Client: The target is a DUF2097 domain-containing protein from Methanobacteriales: MVKEIKMSAEEAIEYVRENVQIRDILEISYNRIFAPGEVLNIISEDEETGEGLRVSLQLNGEILNQVVDVDFKEIKDDLLELRHIKDGKITIVEVYD

The starting nanobody, numbered sequentially, is: QVQLQESGGGLVMTGGSLRLSCAVSGRTDNIYIIAWFRQAPGKEREFVSGMTWDGGVKYSADSVKDRFTISRDKTKNTVYLQMNSLKPEDTAVYYCAAGLSPYFFINSNEDYIDYWGQGTQVTVSS

Folding the sequences together gives this model.
């Protein structure tokens, strides 16, 4: 089952905070970067506004077997798309300007 | 047309801390990845820590990931490497490096680096 949703960047970050869990697959596209991987850790940095979100991904590319840390506060303005895969369900979040 | 200038190297005792700086100038609008590499005597140069220029994605070699942190000051074009819990094995010349190509945003391989700094010596004594 594939579901497509259009959101603002801030709404997309809230989607991750509310719906993405450790061991889910999350594929992040921003600017010229594509980071597809399994979620290893999610850290919400709660300043009064709840703005911070950091996700650790085990990348699943053939030659890039690397753990990376993604800071959504830093990529927000360039975020293009998120793909969230959980239990055979695919949610595609398209980020509008 | 990117210039990289490292600073902050020196002599430090085991267990100590040091922060390296890399001043980045020139055509910075094309920088995709910024990273630190190091070369110890008698060894090949190796990846230490890297990040996308915007700071959105960071990654480090396993040997340093719990001790070293890469960052950038958004108000300046200065990149830092904070090095904590230093060990004699960290003794090396440290190089700042910039890549212009977004090849998998992972620049742990030197082949994707377009510009190098001159290096700064870090010596960790027992």
């Amino acid at each position: 089952m594939v579901k497509e949703i259009k959101m603002s960047a801030e709404e997309a970050i809230e989607y991750v905070r509310e719906n993405v869990q450790i061991r889910d697959i999350l594929e992040i596209s921003y600017n010229r970067i594509f980071a597809p991987g399994e979620v290893l850790n999610i850290i919400s940095e709660d300043e009064e506004t709840g703005e911070g979100l950091r996700v650790s991904l085990q990348l699943n590319g053939e030659i890039l077997n690397q753990v990376v840390d993604v800071d959504f506060k830093e990529i927000k303005d360039d975020l293009l798309e998120l793909r969230h895969i959980k239990d055979g369900k695919i949610t595609i979040v398209e980020v509008y300007d | 047309q990117v210039q990289l200038q490292e600073s902050g190297g020196g002599l430090v005792m085991t267990g100590g801390s040091l922060r390296l700086s890399c001043a980045v100038s020139g055509r910075t609008d094309n920088i995709y990845i910024i990273a630190w590499f190091r070369q110890a005597p008698g060894k090949e140069r190796e990846f230490v820590s890297g990040m996308t220029w915007d700071g959105g994605v960071k990654y480090s070699a396993d040997s340093v990931k719990d001790r070293f942190t890469i960052s950038r000051d958004k108000t300046k074009n200065t990149v830092y490497l904070q090095m904590n819990s230093l060990k004699p094995e960290d003794t090396a010349v440290y190089y700042c490096a910039a890549g212009l190509s977004p090849y998998f945003f992972i620049n742990s391989n030197e082949d994707y680096i377009d510009y190098w700094g001159q290096g700064t010596q870090v010596t960790v004594s027992s």

Consultant: Every structure and outcome here is computed, and nothing rests on binding measurements.

Client: The first step is V57I/Y59W/P102Y. In the binder's CDR2, Val57 rests against the target's Tyr30 and Val68, and Tyr59 against Gln66 and Val68. Pro102 in CDR3 contacts Arg32. What happens?

Consultant: The calculation favors the trio, which becomes the running best. Ile57 also reaches target Val70, Trp59 adds a hydrogen bond to Gln66, and Tyr102 only grazes Arg32. Fuller coverage of the target's hydrophobic strand may help, though no edit is isolated.

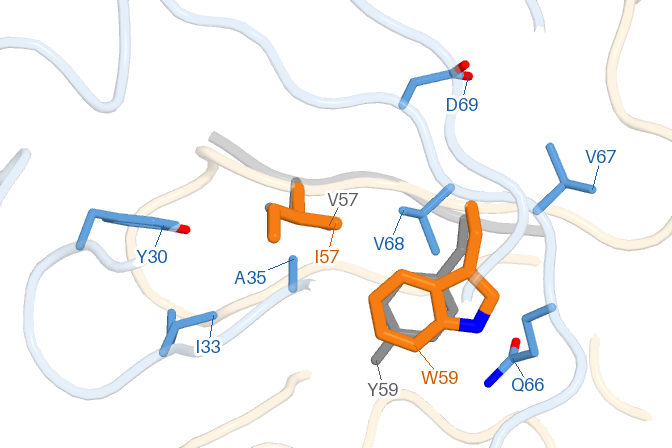
V57I and Y59W near Tyr30, Gln66 and Val68, with old side chains gray, new ones orange and target residues blue. These views use one predicted model apiece and draw its polar contacts as dashes; the description keeps to bonds found in a majority of the models.

Client: What about I31V/G55L/Y102L? Binder Ile31, in CDR1, and Tyr102 brush the target's Arg32, while Gly55 brushes Glu74.

Consultant: This is strongly disfavored, and no reliable binding arrangement emerges. Leucine may crowd the space at Gly55, but any of the edits could be responsible.

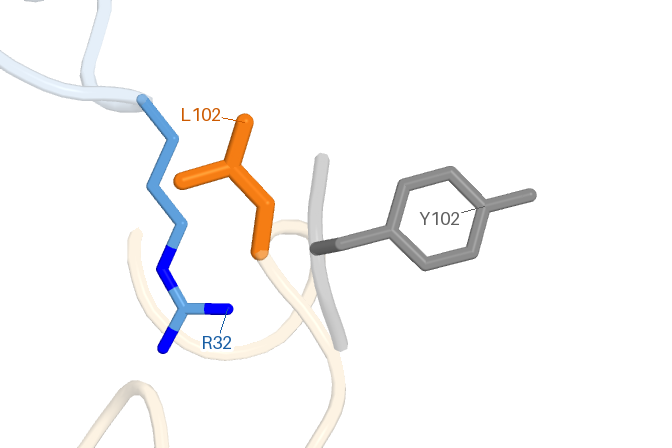
Y102L beside target Arg32, overlaid on the earlier pose.

Client: And S108E, where the CDR3 serine lightly touches target Gln66?

Consultant: The calculation disfavors it. Glutamate makes the same faint contact, so contacts explain little. Extra negative charge may suit this acidic target poorly.

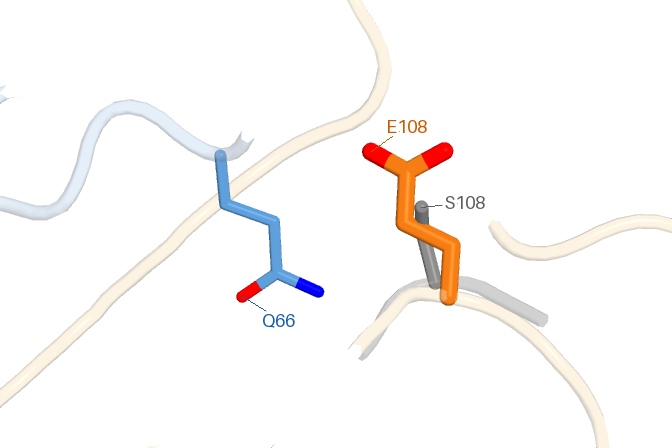
S108E beside target Gln66.

Client: How does I57E fare? The isoleucine lies against the target's Tyr30, Val68 and Val70.

Consultant: It is heavily disfavored, with no dependable pose. Burying a carboxylate against that hydrophobic patch probably costs too much.

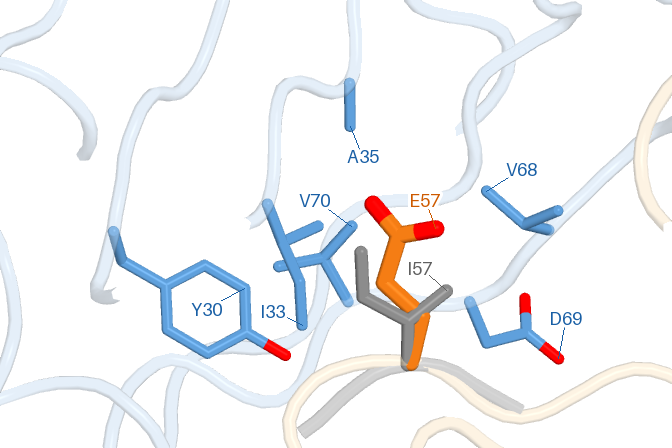
I57E overlaid on the earlier pose, near target Tyr30, Val68 and Val70.

Client: Next is D54G/I106M. Binder Asp54 contacts and hydrogen-bonds to target Tyr30, close to the like-charged Asp78. Ile106 in CDR3 skims Leu64 and Gln66.

Consultant: The pair is disfavored. Gly54 has no lasting contact, and Met106 merely grazes the target's Leu59, Gly61, Leu64 and Gln66. The backbones of binder Gly55 and Gly56 gain hydrogen bonds to Tyr30 and Glu74, but framework Lys74 loses its salt bridge to target Glu74. Lost packing at 54 may contribute.

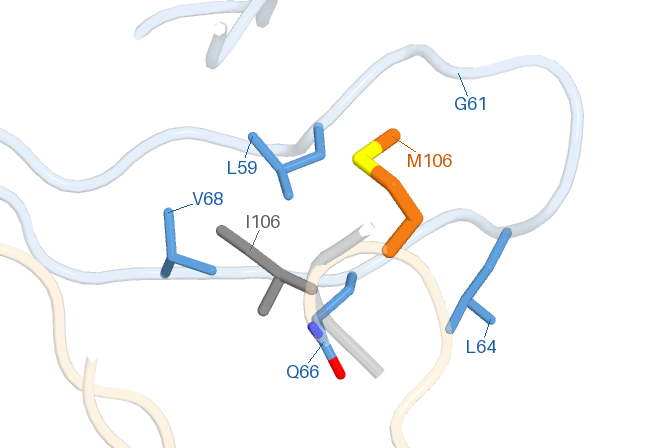
I106M near target Leu59, Gly61, Leu64 and Gln66.

Client: Then T52S/W59Y/F104L? Thr52 in CDR2 hydrogen-bonds to target Tyr30 and leans on Ile33. Trp59 bonds to Gln66 and covers Val68, and Phe104 in CDR3 has no consistent partner.

Consultant: The calculation disfavors this by a wide margin. Ser52 keeps its hydrogen bond but leaves Ile33, Tyr59 retains packing without the Gln66 bond, and Leu104 just brushes the target's Arg32, Ile33 and Phe34. The small CDR2 losses may add up.

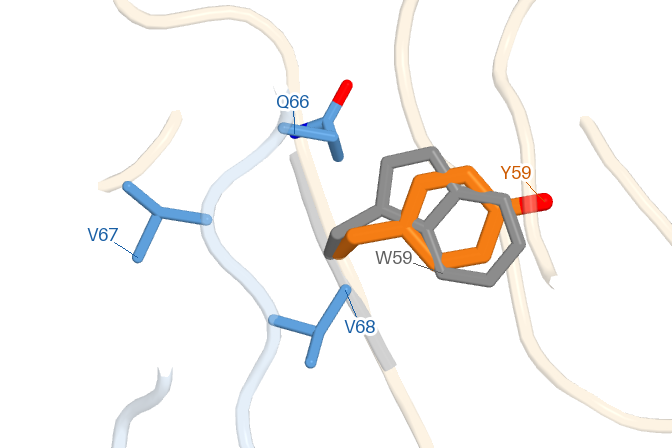
W59Y beside target Gln66, Val67 and Val68.

Client: What of I57Y/I106N? Binder Ile57 covers the target's Tyr30, Val68 and Val70, and Ile106 sits lightly on Leu64 and Gln66.

Consultant: It is strongly disfavored, and the placement becomes uncertain. Tyrosine may be too bulky where isoleucine fits, although Asn106 could share the blame.

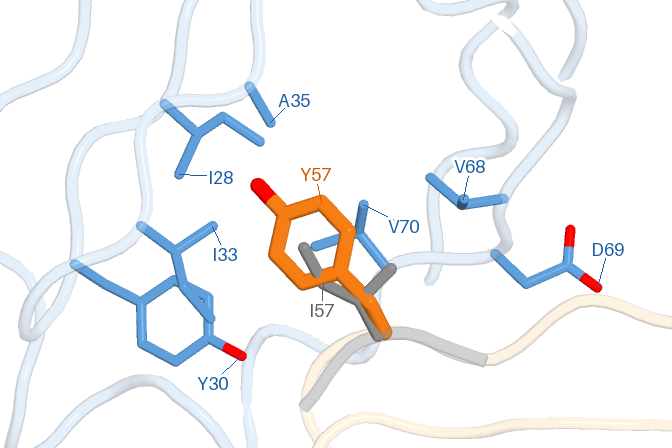
I57Y near target Tyr30, Val68 and Val70.

Client: And T52F/F104Y? Binder Thr52 engages the target's Tyr30 and Ile33, while Phe104 holds no stable contact.

Consultant: The calculation disfavors them. Phe52 meets Ile33 and Leu64 but cannot hydrogen-bond to Tyr30, and Tyr104 grazes Ile63. Binder Asp54 moves from Tyr30 and Asp78 to bond with Asn31 and form a salt bridge with Arg32, while the Gly55 backbone picks up Tyr30. These gains apparently fail to offset the disruption.

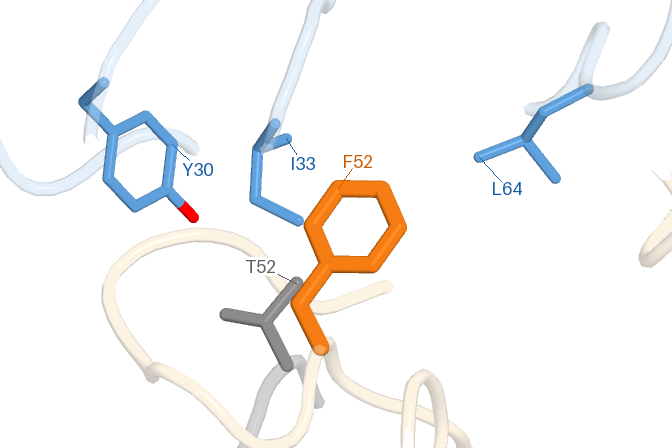
T52F among target Tyr30, Ile33 and Leu64.

Client: What does I106V do alone? The isoleucine only skims the target's Leu64 and Gln66.

Consultant: It is disfavored too. Valine keeps just the faint Leu64 contact, and binder Thr52 loses its hydrogen bond to Tyr30. A small shift in seating may reach CDR2, though the contacts don't show how.

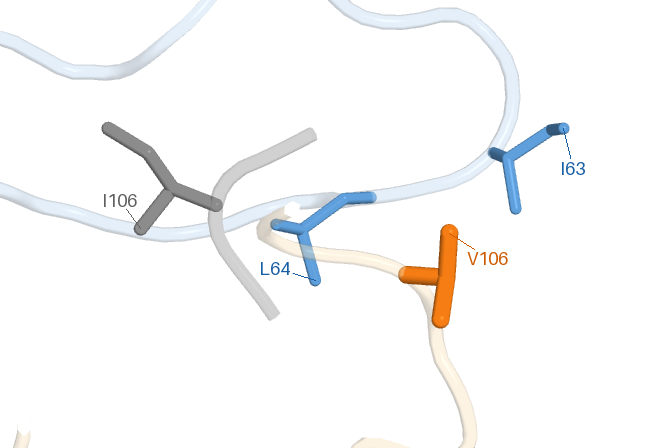
I106V near target Ile63 and Leu64, with the old binder overlaid on the new pose.

Client: Consider G56W/F105I/N107Y. Binder Gly56 bonds backbone to backbone with target Asp71. In CDR3, Phe105 currently has no regular partner and Asn107 brushes Gln66.

Consultant: The calculation strongly disfavors the set and finds no convincing pose. Tryptophan may not fit where the backbones meet, but the CDR3 edits cloud that reading.

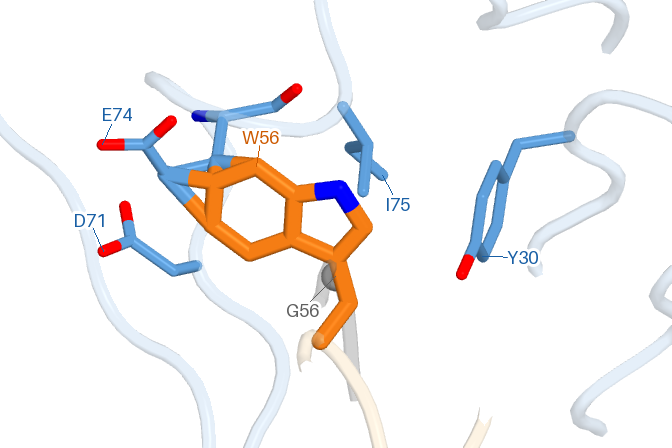
G56W near target Tyr30, Asp71, Glu74 and Ile75.

Client: How about F104I/N107H? Binder Phe104 lacks a steady contact, and Asn107 is just within reach of target Gln66.

Consultant: This comes out disfavored. Ile104 finds no partner either, while His107 settles against target Leu64. The contacts don't explain the decline.

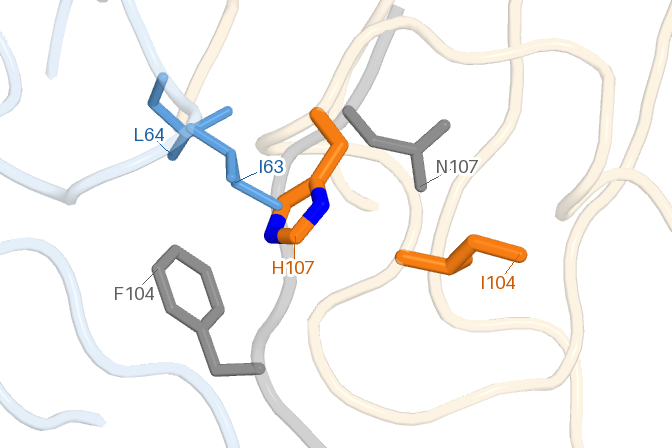
F104I and N107H near target Ile63 and Leu64, with the old binder overlaid on the new pose.

Client: And D54V? The binder's aspartate touches and hydrogen-bonds to target Tyr30, with Asp78 nearby.

Consultant: The calculation favors it, so Val54 joins the running best. It nestles against the target's Tyr30, Asn31 and Ile33, and the backbones of binder Asp29, Gly55 and Gly56 gain hydrogen bonds to Arg32, Tyr30 and Glu74, respectively. Valine probably relieves charge repulsion while supplying packing. Glycine also removed the charge, in its paired edit, but offered no such packing.

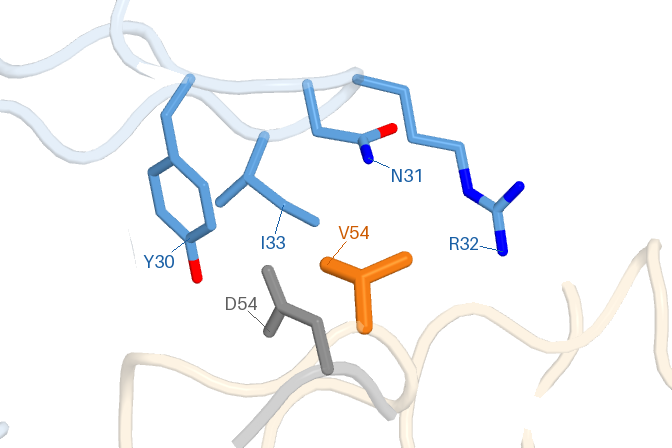
D54V among target Tyr30, Asn31, Arg32 and Ile33.

Client: Next comes I31V/G56R/F105R. The binder's Ile31 backbone now bonds to target Arg32, Gly56 bonds to Asp71 and Glu74, and Phe105 rests on Ala35 and Leu59.

Consultant: It is heavily disfavored, without a trustworthy pose. Arginine might seem suited to an acidic target, but it could crowd position 56 and bring charge to the hydrophobic contact at 105. Their effects can't be separated from Val31's.

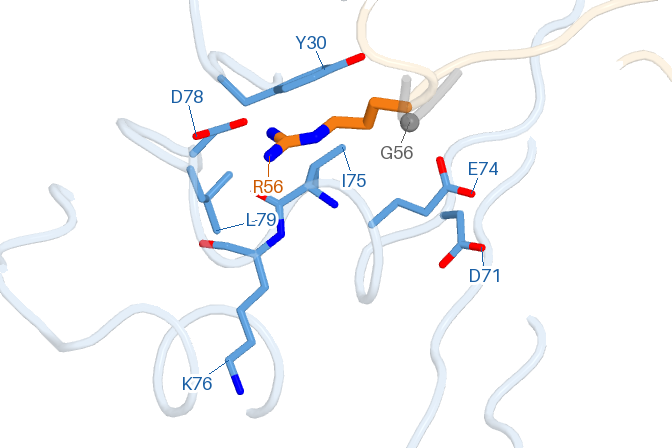
G56R overlaid on the earlier pose, near target Asp71, Glu74 and Asp78.

Client: What about D29E/G55S? Both binder residues hydrogen-bond through their backbones, Asp29 in CDR1 to target Arg32 and Gly55 to Tyr30.

Consultant: Modest as they look, the calculation strongly disfavors them, and the binding mode is unresolved. Position 55 may need a backbone shape that glycine adopts most easily, though Glu29 could also matter.

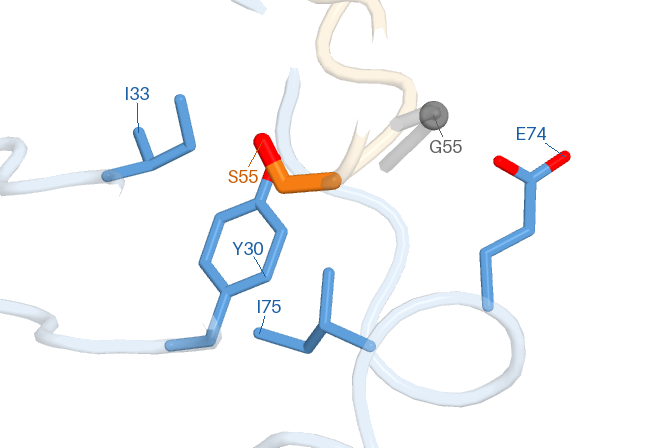
G55S overlaid on the earlier pose, near target Tyr30, Ile33 and Glu74.

Client: And K58Y/I106T? Lys58 in CDR2 pairs its backbone with that of target Asp69, and Ile106 grazes Leu64.

Consultant: This pair is favored, and both edits enter the running best. Tyr58 preserves the backbone pairing while also lying against target Glu74 and hydrogen-bonding to it. Thr106 lightly touches Asn60 and Gln66. The tyrosine's added contacts are a plausible cause, but neither edit appears alone.

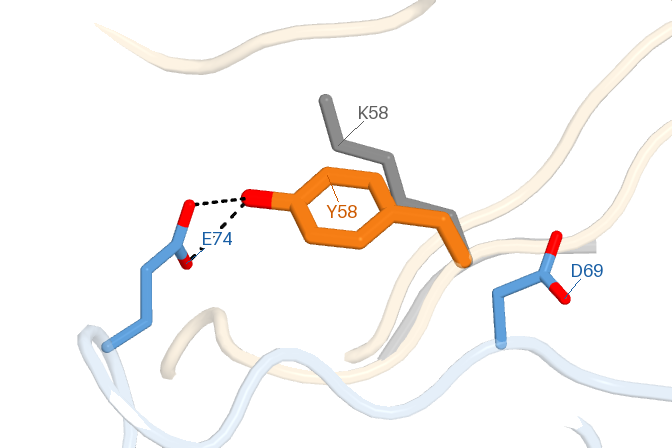
K58Y beside target Asp69 and Glu74.

Client: How does G56K fare? The binder's glycine makes backbone hydrogen bonds to the target's Asp71 and Glu74.

Consultant: The calculation strongly disfavors it, leaving no credible pose. This isolated edit agrees with the tryptophan and arginine variants: the site probably lacks room for a large side chain, even one attracted to the nearby acids.

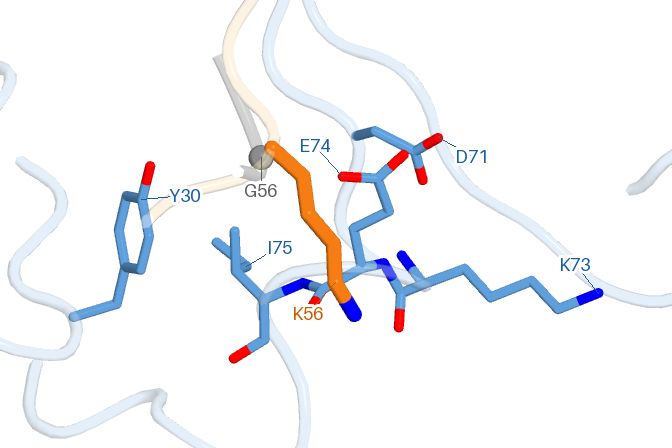
G56K overlaid on the earlier pose, near target Asp71, Glu74 and Ile75.

Client: Which design is best overall?

Consultant: The one carrying D54V/V57I/K58Y/Y59W/P102Y/I106T. The calculation greatly favors it over the start, and its predicted interface is confident.

Its sequence is: QVQLQESGGGLVMTGGSLRLSCAVSGRTDNIYIIAWFRQAPGKEREFVSGMTWVGGIYWSADSVKDRFTISRDKTKNTVYLQMNSLKPEDTAVYYCAAGLSYYFFTNSNEDYIDYWGQGTQVTVSS

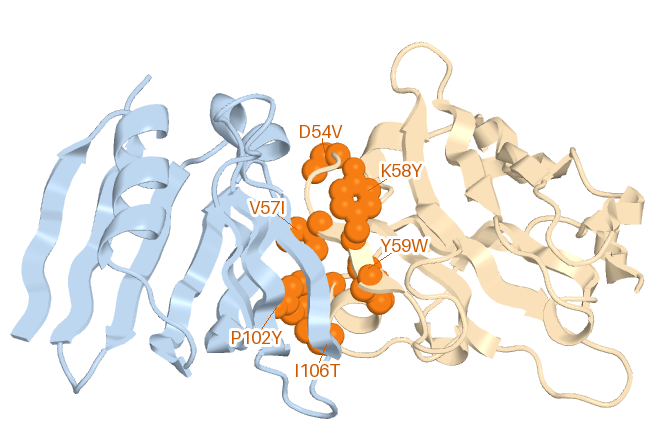
The final complex, with the target pale blue, the binder pale orange and side chains that differ from the start as orange spheres.

Client: What does this target want from a binder?

Consultant: The predictions favor a CDR2 that pairs its backbone with the target's Asp69 and Asp71 and covers the patch formed by Tyr30, Ile33, Val68 and Val70. That means compact hydrophobic residues at binder positions 54 and 57, threonine at 52 to bond with Tyr30 and touch Ile33, and glycine at 56 and probably 55. Aromatics suit the flanks, with Tyr58 at target Glu74 and Trp59 over Gln66 and Val68.

In support, the CDR1 backbone bonds to target Arg32 and binder Tyr32 leans on Ile33. From CDR3, Phe105 covers Ala35 and Leu59, Asn107 meets Ile63, and Ser108 bonds to Gln66.

The predictions argue against acidic side chains at binder positions 54, 57 and 108, bulk at 56, and, less certainly, large rings at 52 and 57.